# An antibody Fv against a polymerase nucleotidyl transferase domain-containing protein

The starting design is an antibody Fv that sits against a lysine-rich, largely helical face of its target, a polymerase nucleotidyl transferase domain-containing protein.

Target sequence: MTSDIGQIKTKVYPVFKKYRVSKSAVFGSIARGEAKKNSDIDILVQLPADSSLLDLIALKIELEKKLGKNVDLLTYKSISPLLKATVLKDQIPLL

Starting design: VH: QVQLVQSGAEVKKPGASVKVSCKASGYTFTDYFMNWVRQATGQGLEWMGWMYPEPGNTGYAQKFQGRVTMTRNTSISTAYMELSSLRSEDTAVYYCAREPDYDSDEPQLGLEVWGQGTTVTVSS VL: QSVLTQPPSVSAAPGQKVTISCSGSSSNIGFYGAYWYQQLPGTAPKLLIYSNNKRPSGIPDRFSGSKSGTSATLGITGLQTGDEADYYCGTPEDSPLLASVFGGGTKLTVL

Co-folded model of the target and the binder:
Amino acid sequence: MTSDIGQIKTKVYPVFKKYRVSKSAVFGSIARGEAKKNSDIDILVQLPADSSLLDLIALKIELEKKLGKNVDLLTYKSISPLLKATVLKDQIPLL
Amino acid sequence: QVQLVQSGAEVKKPGASVKVSCKASGYTFTDYFMNWVRQATGQGLEWMGWMYPEPGNTGYAQKFQGRVTMTRNTSISTAYMELSSLRSEDTAVYYCAREPDYDSDEPQLGLEVWGQGTTVTVSS
Amino acid sequence: QSVLTQPPSVSAAPGQKVTISCSGSSSNIGFYGAYWYQQLPGTAPKLLIYSNNKRPSGIPDRFSGSKSGTSATLGITGLQTGDEADYYCGTPEDSPLLASVFGGGTKLTVL
């Protein structure tokens, strides 16, 4: 919605293409409009079923490089059941 | 120098398949997206798909889903495009085209380096 | 029908300036910007302008580009007979992610 989200999209889309990310959103403080200048970026991704933990770590590193910020990267499977409703309510889609 | 050299012209009958090769040199093949674009005689450019050499993932234009397969052999720095169930409308020049450096500080999403083209003729 | 709309032809005399328009949408040119390709007769296309207004190394500065909203424009000044070619605009699209789409092309004749 904001220009910040559009800028995030254009930076991360080449990485999402490389790793075949099928679904993604920001959540947390960026999604709520509460981010400070140095805030981490909280990103949800859906990866192919045959992806490994090493693929997820590599994806995190490449997203951090493109965005110039720390990225807290979660898969949709890894969201705690206790937090899932809140995260999905607040999320803003990237892909 | 960066170069893409494609296989030679092909003549095929309707219903057959064709596989065009694109050999890359002068750069690290596995670091760049490869695209395929075709052009029928007297017509415009038509994008077919992209492929990333490692691990070989692809994205195809919807028009070609189910008929196109883009692959590669990383040991010889060569990309391939195979089009099946050929029709006369598939008669065209087929180009491979490389995207710019993925790690550039500024996003560049155009098609930077092009092969010389491969003419595929589909006739009975 | 092309997703991006270009005039089918333009012409001008040597030494003059010509512009070629490209009309897209908010989801393609408006979001990703515009790219321009030159295709000389009998040759492969060549990237001429990227990211709206930037030139690859080796492209002379008489080629220029701009974007306004969802439309893009290629400008060519000091026309030479060697500029006679087909010109295509292009831009990414989202299905599949970062697909490419092209305009129908514009034939430039230098008279």

Structures and binding effects alike are computed rather than measured, so they may be mistaken. Binder residues are marked heavy or light, and numbering runs sequentially along each chain.

Heavy F33, W50, Y52 and N57 gather around target K17 and K18, while heavy E99 and D103 form salt bridges with target K17 and K65, respectively. Heavy Y102 lies between two helical stretches, and the light chain covers target Y13 and its neighbors.

## The heavy chain around target K17 and K18

Can I order F to E at heavy position 33 without worrying about losing binding? No, predicted binding drops sharply. The phenylalanine rests against target K17 and K18, and the glutamate candidate cannot be placed reliably. Lysines have long hydrocarbon stems, which may suit a ring better than a charge here.

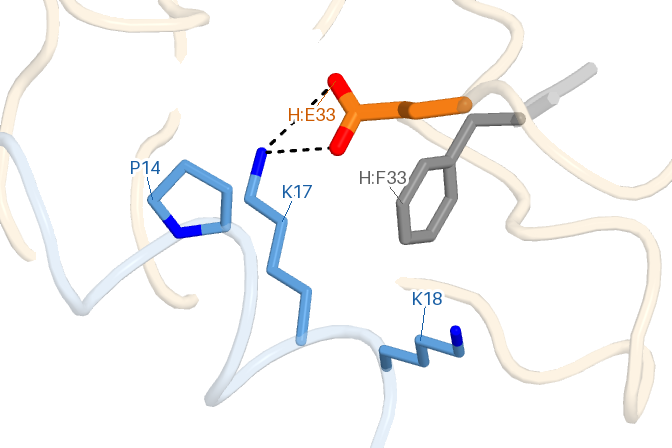
F to E at heavy position 33, with the old side chain gray, the new one orange, and target P14, K17 and K18 blue. Here and below, any dashes link polar atoms that lie close in one sampled model; the text follows the consensus of the predictions, so the two can differ.

What happens to binding if we go with Y to E at heavy position 102? It is predicted to get much weaker. The tyrosine touches target P14, V15, K18, E62 and K66, with hydrogen bonds to E62 and, through backbone, K66. No dependable pose emerges for glutamate, which probably gives up packing and repels target E62.

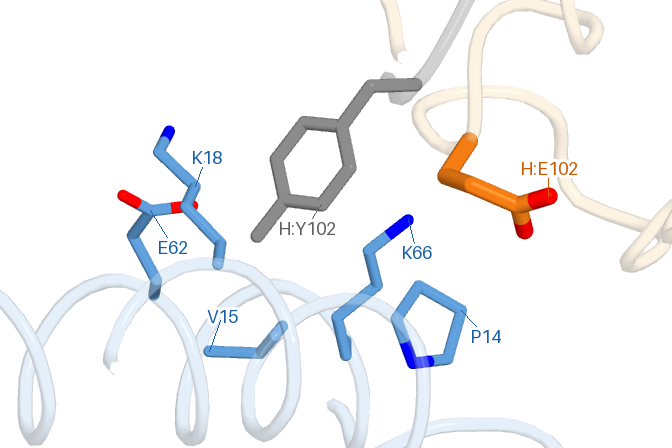
Y to E at heavy position 102, with target P14, V15, K18, E62 and K66.

Does T to V at heavy position 58 make a better or a worse binder? Neither; modelled binding stays comparable. Neither side chain keeps a steady hold on the target, though light Y32 picks up a contact with target T10. The starting design remains the current lead.

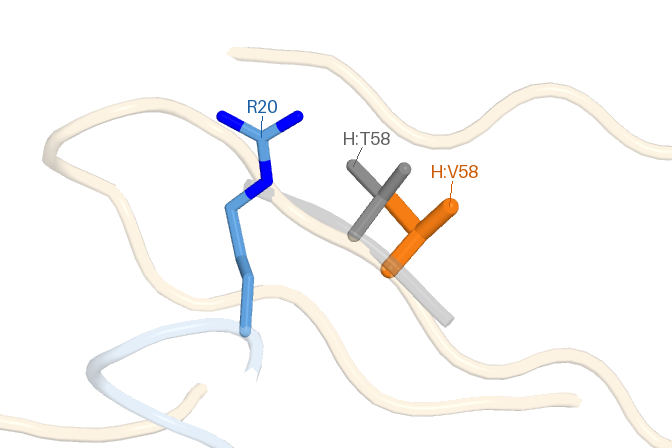
T to V at heavy position 58, with target R20.

## The CDR3 loops and heavy CDR1

Is L to R at light position 97 an improvement or a regression? A predicted improvement, and it becomes the current lead. The leucine lies against target Y13, F16, K17 and L95, whereas the arginine has no lasting contact, and the binder shifts.

Heavy F33, P107 and L109 gain contacts with target P14, K11 and T10, respectively. Meanwhile, heavy N57 loses its hydrogen bond to the target K17 backbone, light F31 leaves target T10, and light L98 leaves target P14. The benefit may come from this resettling as a whole.

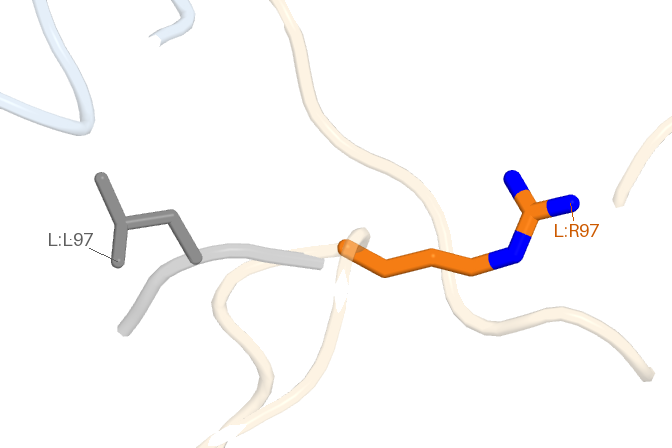
L to R at light position 97, with the old binder laid onto the new pose.

Quick check on Y to I at heavy position 102: gain, loss, or wash? A large predicted loss, with no trustworthy pose. In the current lead, the tyrosine still spans target P14, V15, K18 and E62. Isoleucine is shorter and lacks a hydroxyl, suggesting that hydrophobicity alone is not enough.

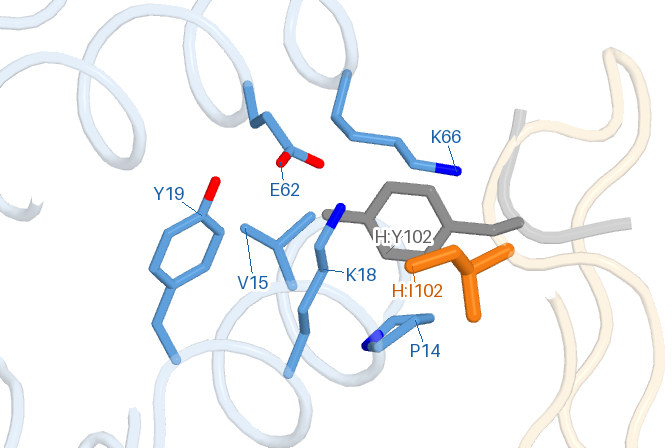
Y to I at heavy position 102, with target P14, V15, K18, Y19, E62 and K66.

Can I order F to A at heavy position 33 and expect to keep binding? No, computed binding falls steeply. The ring now covers target P14, K17 and K18, and the alanine candidate finds no convincing placement. Together with the glutamate result, this points to a need for a broad nonpolar surface.

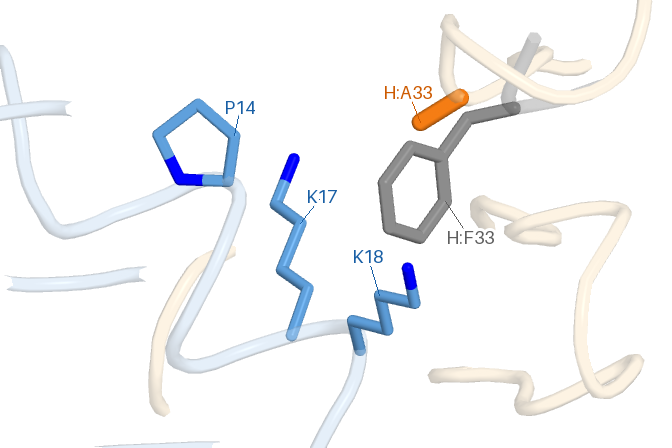
F to A at heavy position 33, with target P14, K17 and K18.

What happens with S to Y at heavy position 104? Binding is expected to get far weaker. The serine only grazes target K66. Tyrosine may be too bulky for this part of the loop, but with its pose uncertain, the contacts cannot explain the loss.

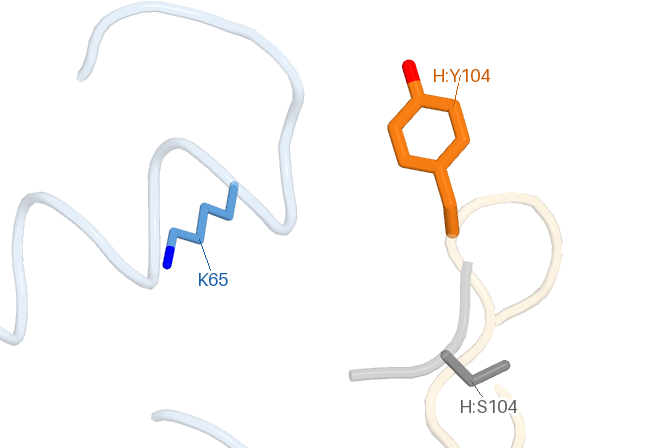
S to Y at heavy position 104, laid onto the earlier design's pose, with target K65.

## Around target K9 and the heavy-chain aromatics

Would F to D at light position 31 give a better or a worse binder? A better one, by prediction, and the mutation is carried forward. Phenylalanine simply leans on target K9. Aspartate keeps that contact and adds a salt bridge to the lysine, the likely source of the gain.

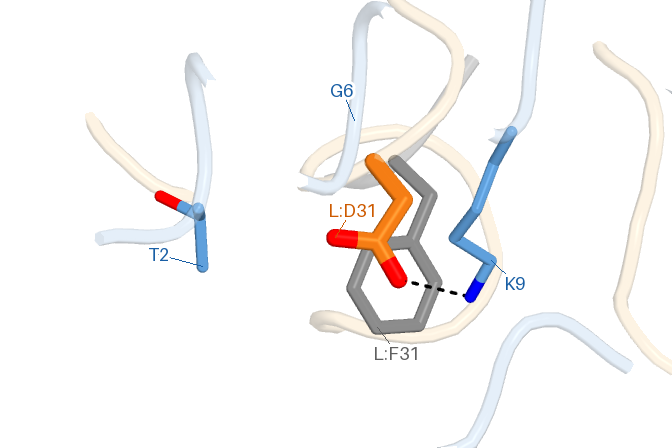
F to D at light position 31, with target T2, G6 and K9.

Is W to K at heavy position 50 an improvement or a regression over the current lead? A large predicted regression. The tryptophan lies against target K17, and the lysine candidate has no well-defined pose. It plausibly suffers both from losing the ring and from bringing positive charge to a positive patch.

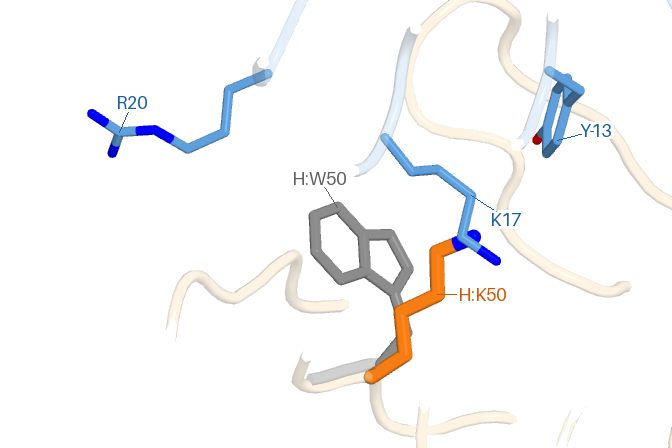
W to K at heavy position 50, laid onto the earlier design's pose, with target Y13, K17 and R20.

Y to I at heavy position 102, now alongside light D31: gain, loss, or wash? A predicted loss. This time isoleucine can be placed, keeping contact with target P14 and K18 and the backbone hydrogen bond to K66. It loses target V15 and E62, including the hydrogen bond to E62, and heavy D103 now sits near that like-charged glutamate. Tyrosine's reach and hydroxyl again seem to matter.

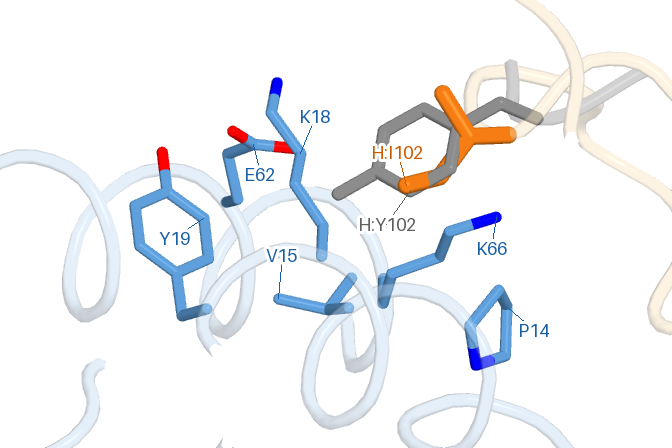
Y to I at heavy position 102, with target P14, V15, K18, Y19, E62 and K66.

## Along the target helix from T10 to K18

Can I order L to N at heavy position 109 without risking binding? No, binding is expected to drop. Leucine nestles against target T10, Y13 and P14. Asparagine keeps Y13 and hydrogen-bonds to the T10 backbone, which apparently does not repay the lost nonpolar packing.

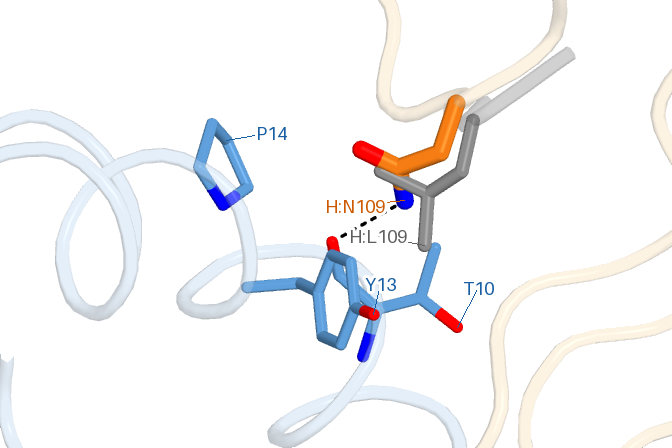
L to N at heavy position 109, with target T10, Y13 and P14.

What happens to binding if we go with P to N at heavy position 55? It improves in the prediction, making this candidate the current lead. Proline has no consistent target contact, while asparagine hydrogen-bonds to the backbone of target K18. Supplying a donor, which proline lacks, probably accounts for the benefit.

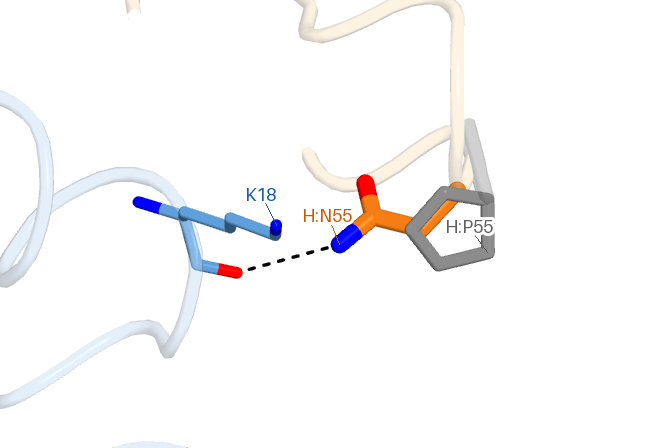
P to N at heavy position 55, with target K18.

Does L to A at light position 98 make the binder better or worse? Neither; predicted binding is comparable, and the current lead keeps leucine. Alanine gives up target F16 and L95 but retains Y13, K17 and a backbone hydrogen bond to Y13. The leucine's extra reach appears dispensable.

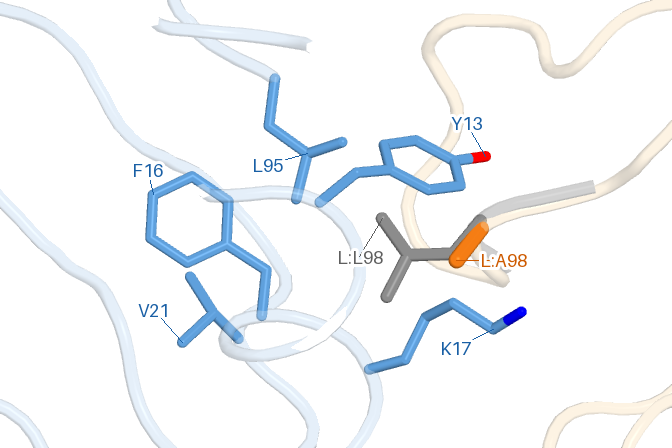
L to A at light position 98, with target Y13, F16, K17, V21 and L95.

In terms of binding, is P to W at heavy position 107 an improvement or a regression? A computed regression. Proline sits against target K11, but tryptophan finds no stable contact, and heavy L109 slips off target P14. Proline's rigidity may help hold the loop against the helix.

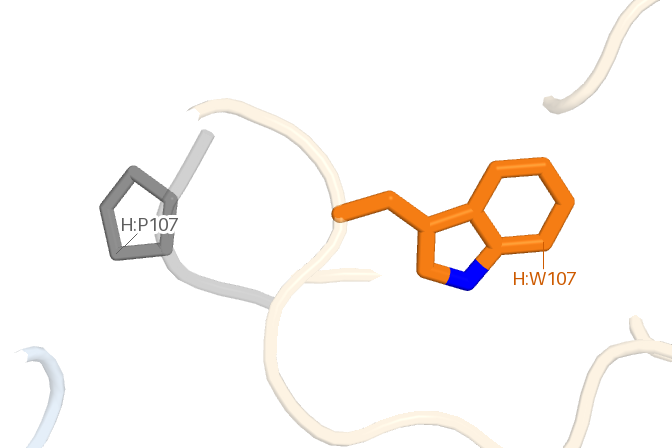
P to W at heavy position 107, with the old binder laid onto the new pose.

Quick check on N to L at heavy position 57: gain, loss, or wash? A modelled loss. Both residues touch target R20, but leucine cannot keep asparagine's hydrogen bond to the target K18 backbone. Heavy N55 loses its bond there too, suggesting that the two asparagines work together.

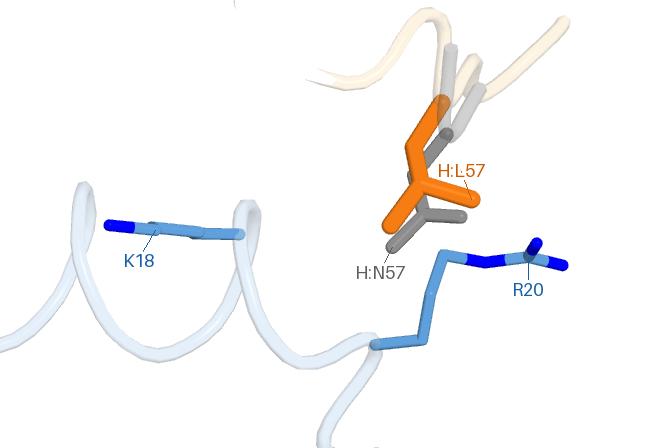
N to L at heavy position 57, with target K18 and R20.

Can I order L to D at heavy position 109 without worrying about binding? No, predicted binding drops severely. Aspartate holds none of leucine's contacts with target T10, Y13 and P14. Heavy P107 also leaves target K11, and light E93 loses a backbone hydrogen bond to target Y13. As with asparagine, a polar group seems ill-suited here, and a negative charge more so.

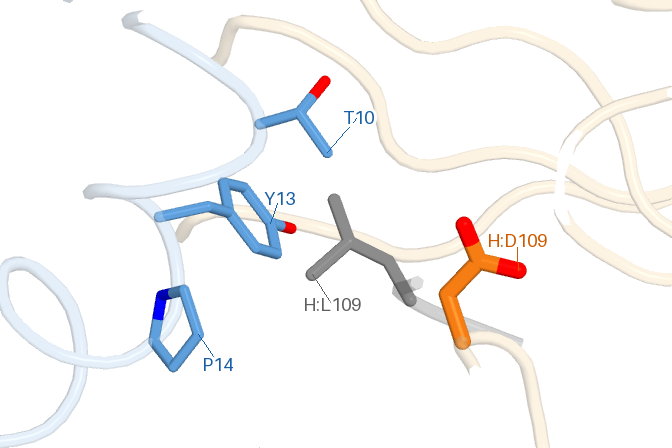
L to D at heavy position 109, with target T10, Y13 and P14.

## The whole interface

The best design combines L to R at light position 97, F to D at light position 31, and P to N at heavy position 55. It is predicted to bind far better than the start, with a confidently modelled interface.

Final design: VH: QVQLVQSGAEVKKPGASVKVSCKASGYTFTDYFMNWVRQATGQGLEWMGWMYPENGNTGYAQKFQGRVTMTRNTSISTAYMELSSLRSEDTAVYYCAREPDYDSDEPQLGLEVWGQGTTVTVSS VL: QSVLTQPPSVSAAPGQKVTISCSGSSSNIGDYGAYWYQQLPGTAPKLLIYSNNKRPSGIPDRFSGSKSGTSATLGITGLQTGDEADYYCGTPEDSPRLASVFGGGTKLTVL

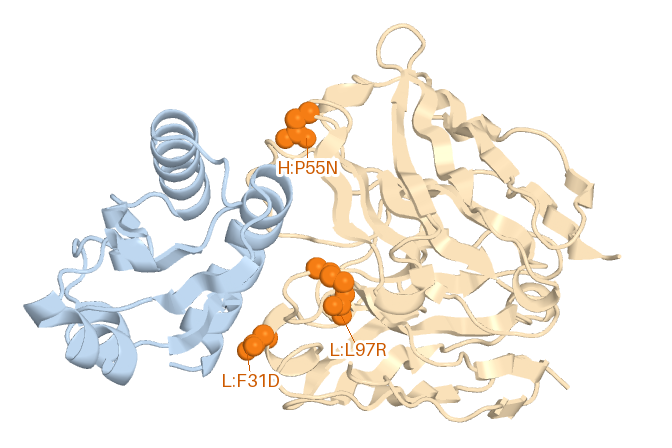
The final complex, with the target pale blue, the binder pale orange, and side chains that differ from the start as orange spheres.

The predictions favor aromatic rings at heavy positions 33 and 50 against target K17 and its surroundings, and tyrosine at heavy 102 reaching to target E62. Along the helix they favor nonpolar leucine at heavy 109, proline at heavy 107, and asparagines at heavy 55 and 57 bonding to the target K18 backbone. On the light chain, aspartate at 31 suits target K9, arginine at 97 seems to help indirectly, and position 98 tolerates a smaller side chain.

They argue against replacing those heavy-chain rings with smaller or charged groups, adding bulky aromatics at heavy 104 or 107, or making heavy 109 polar. Even on this lysine-rich face, an added acid appears useful only where it can pair with a lysine while preserving the packing.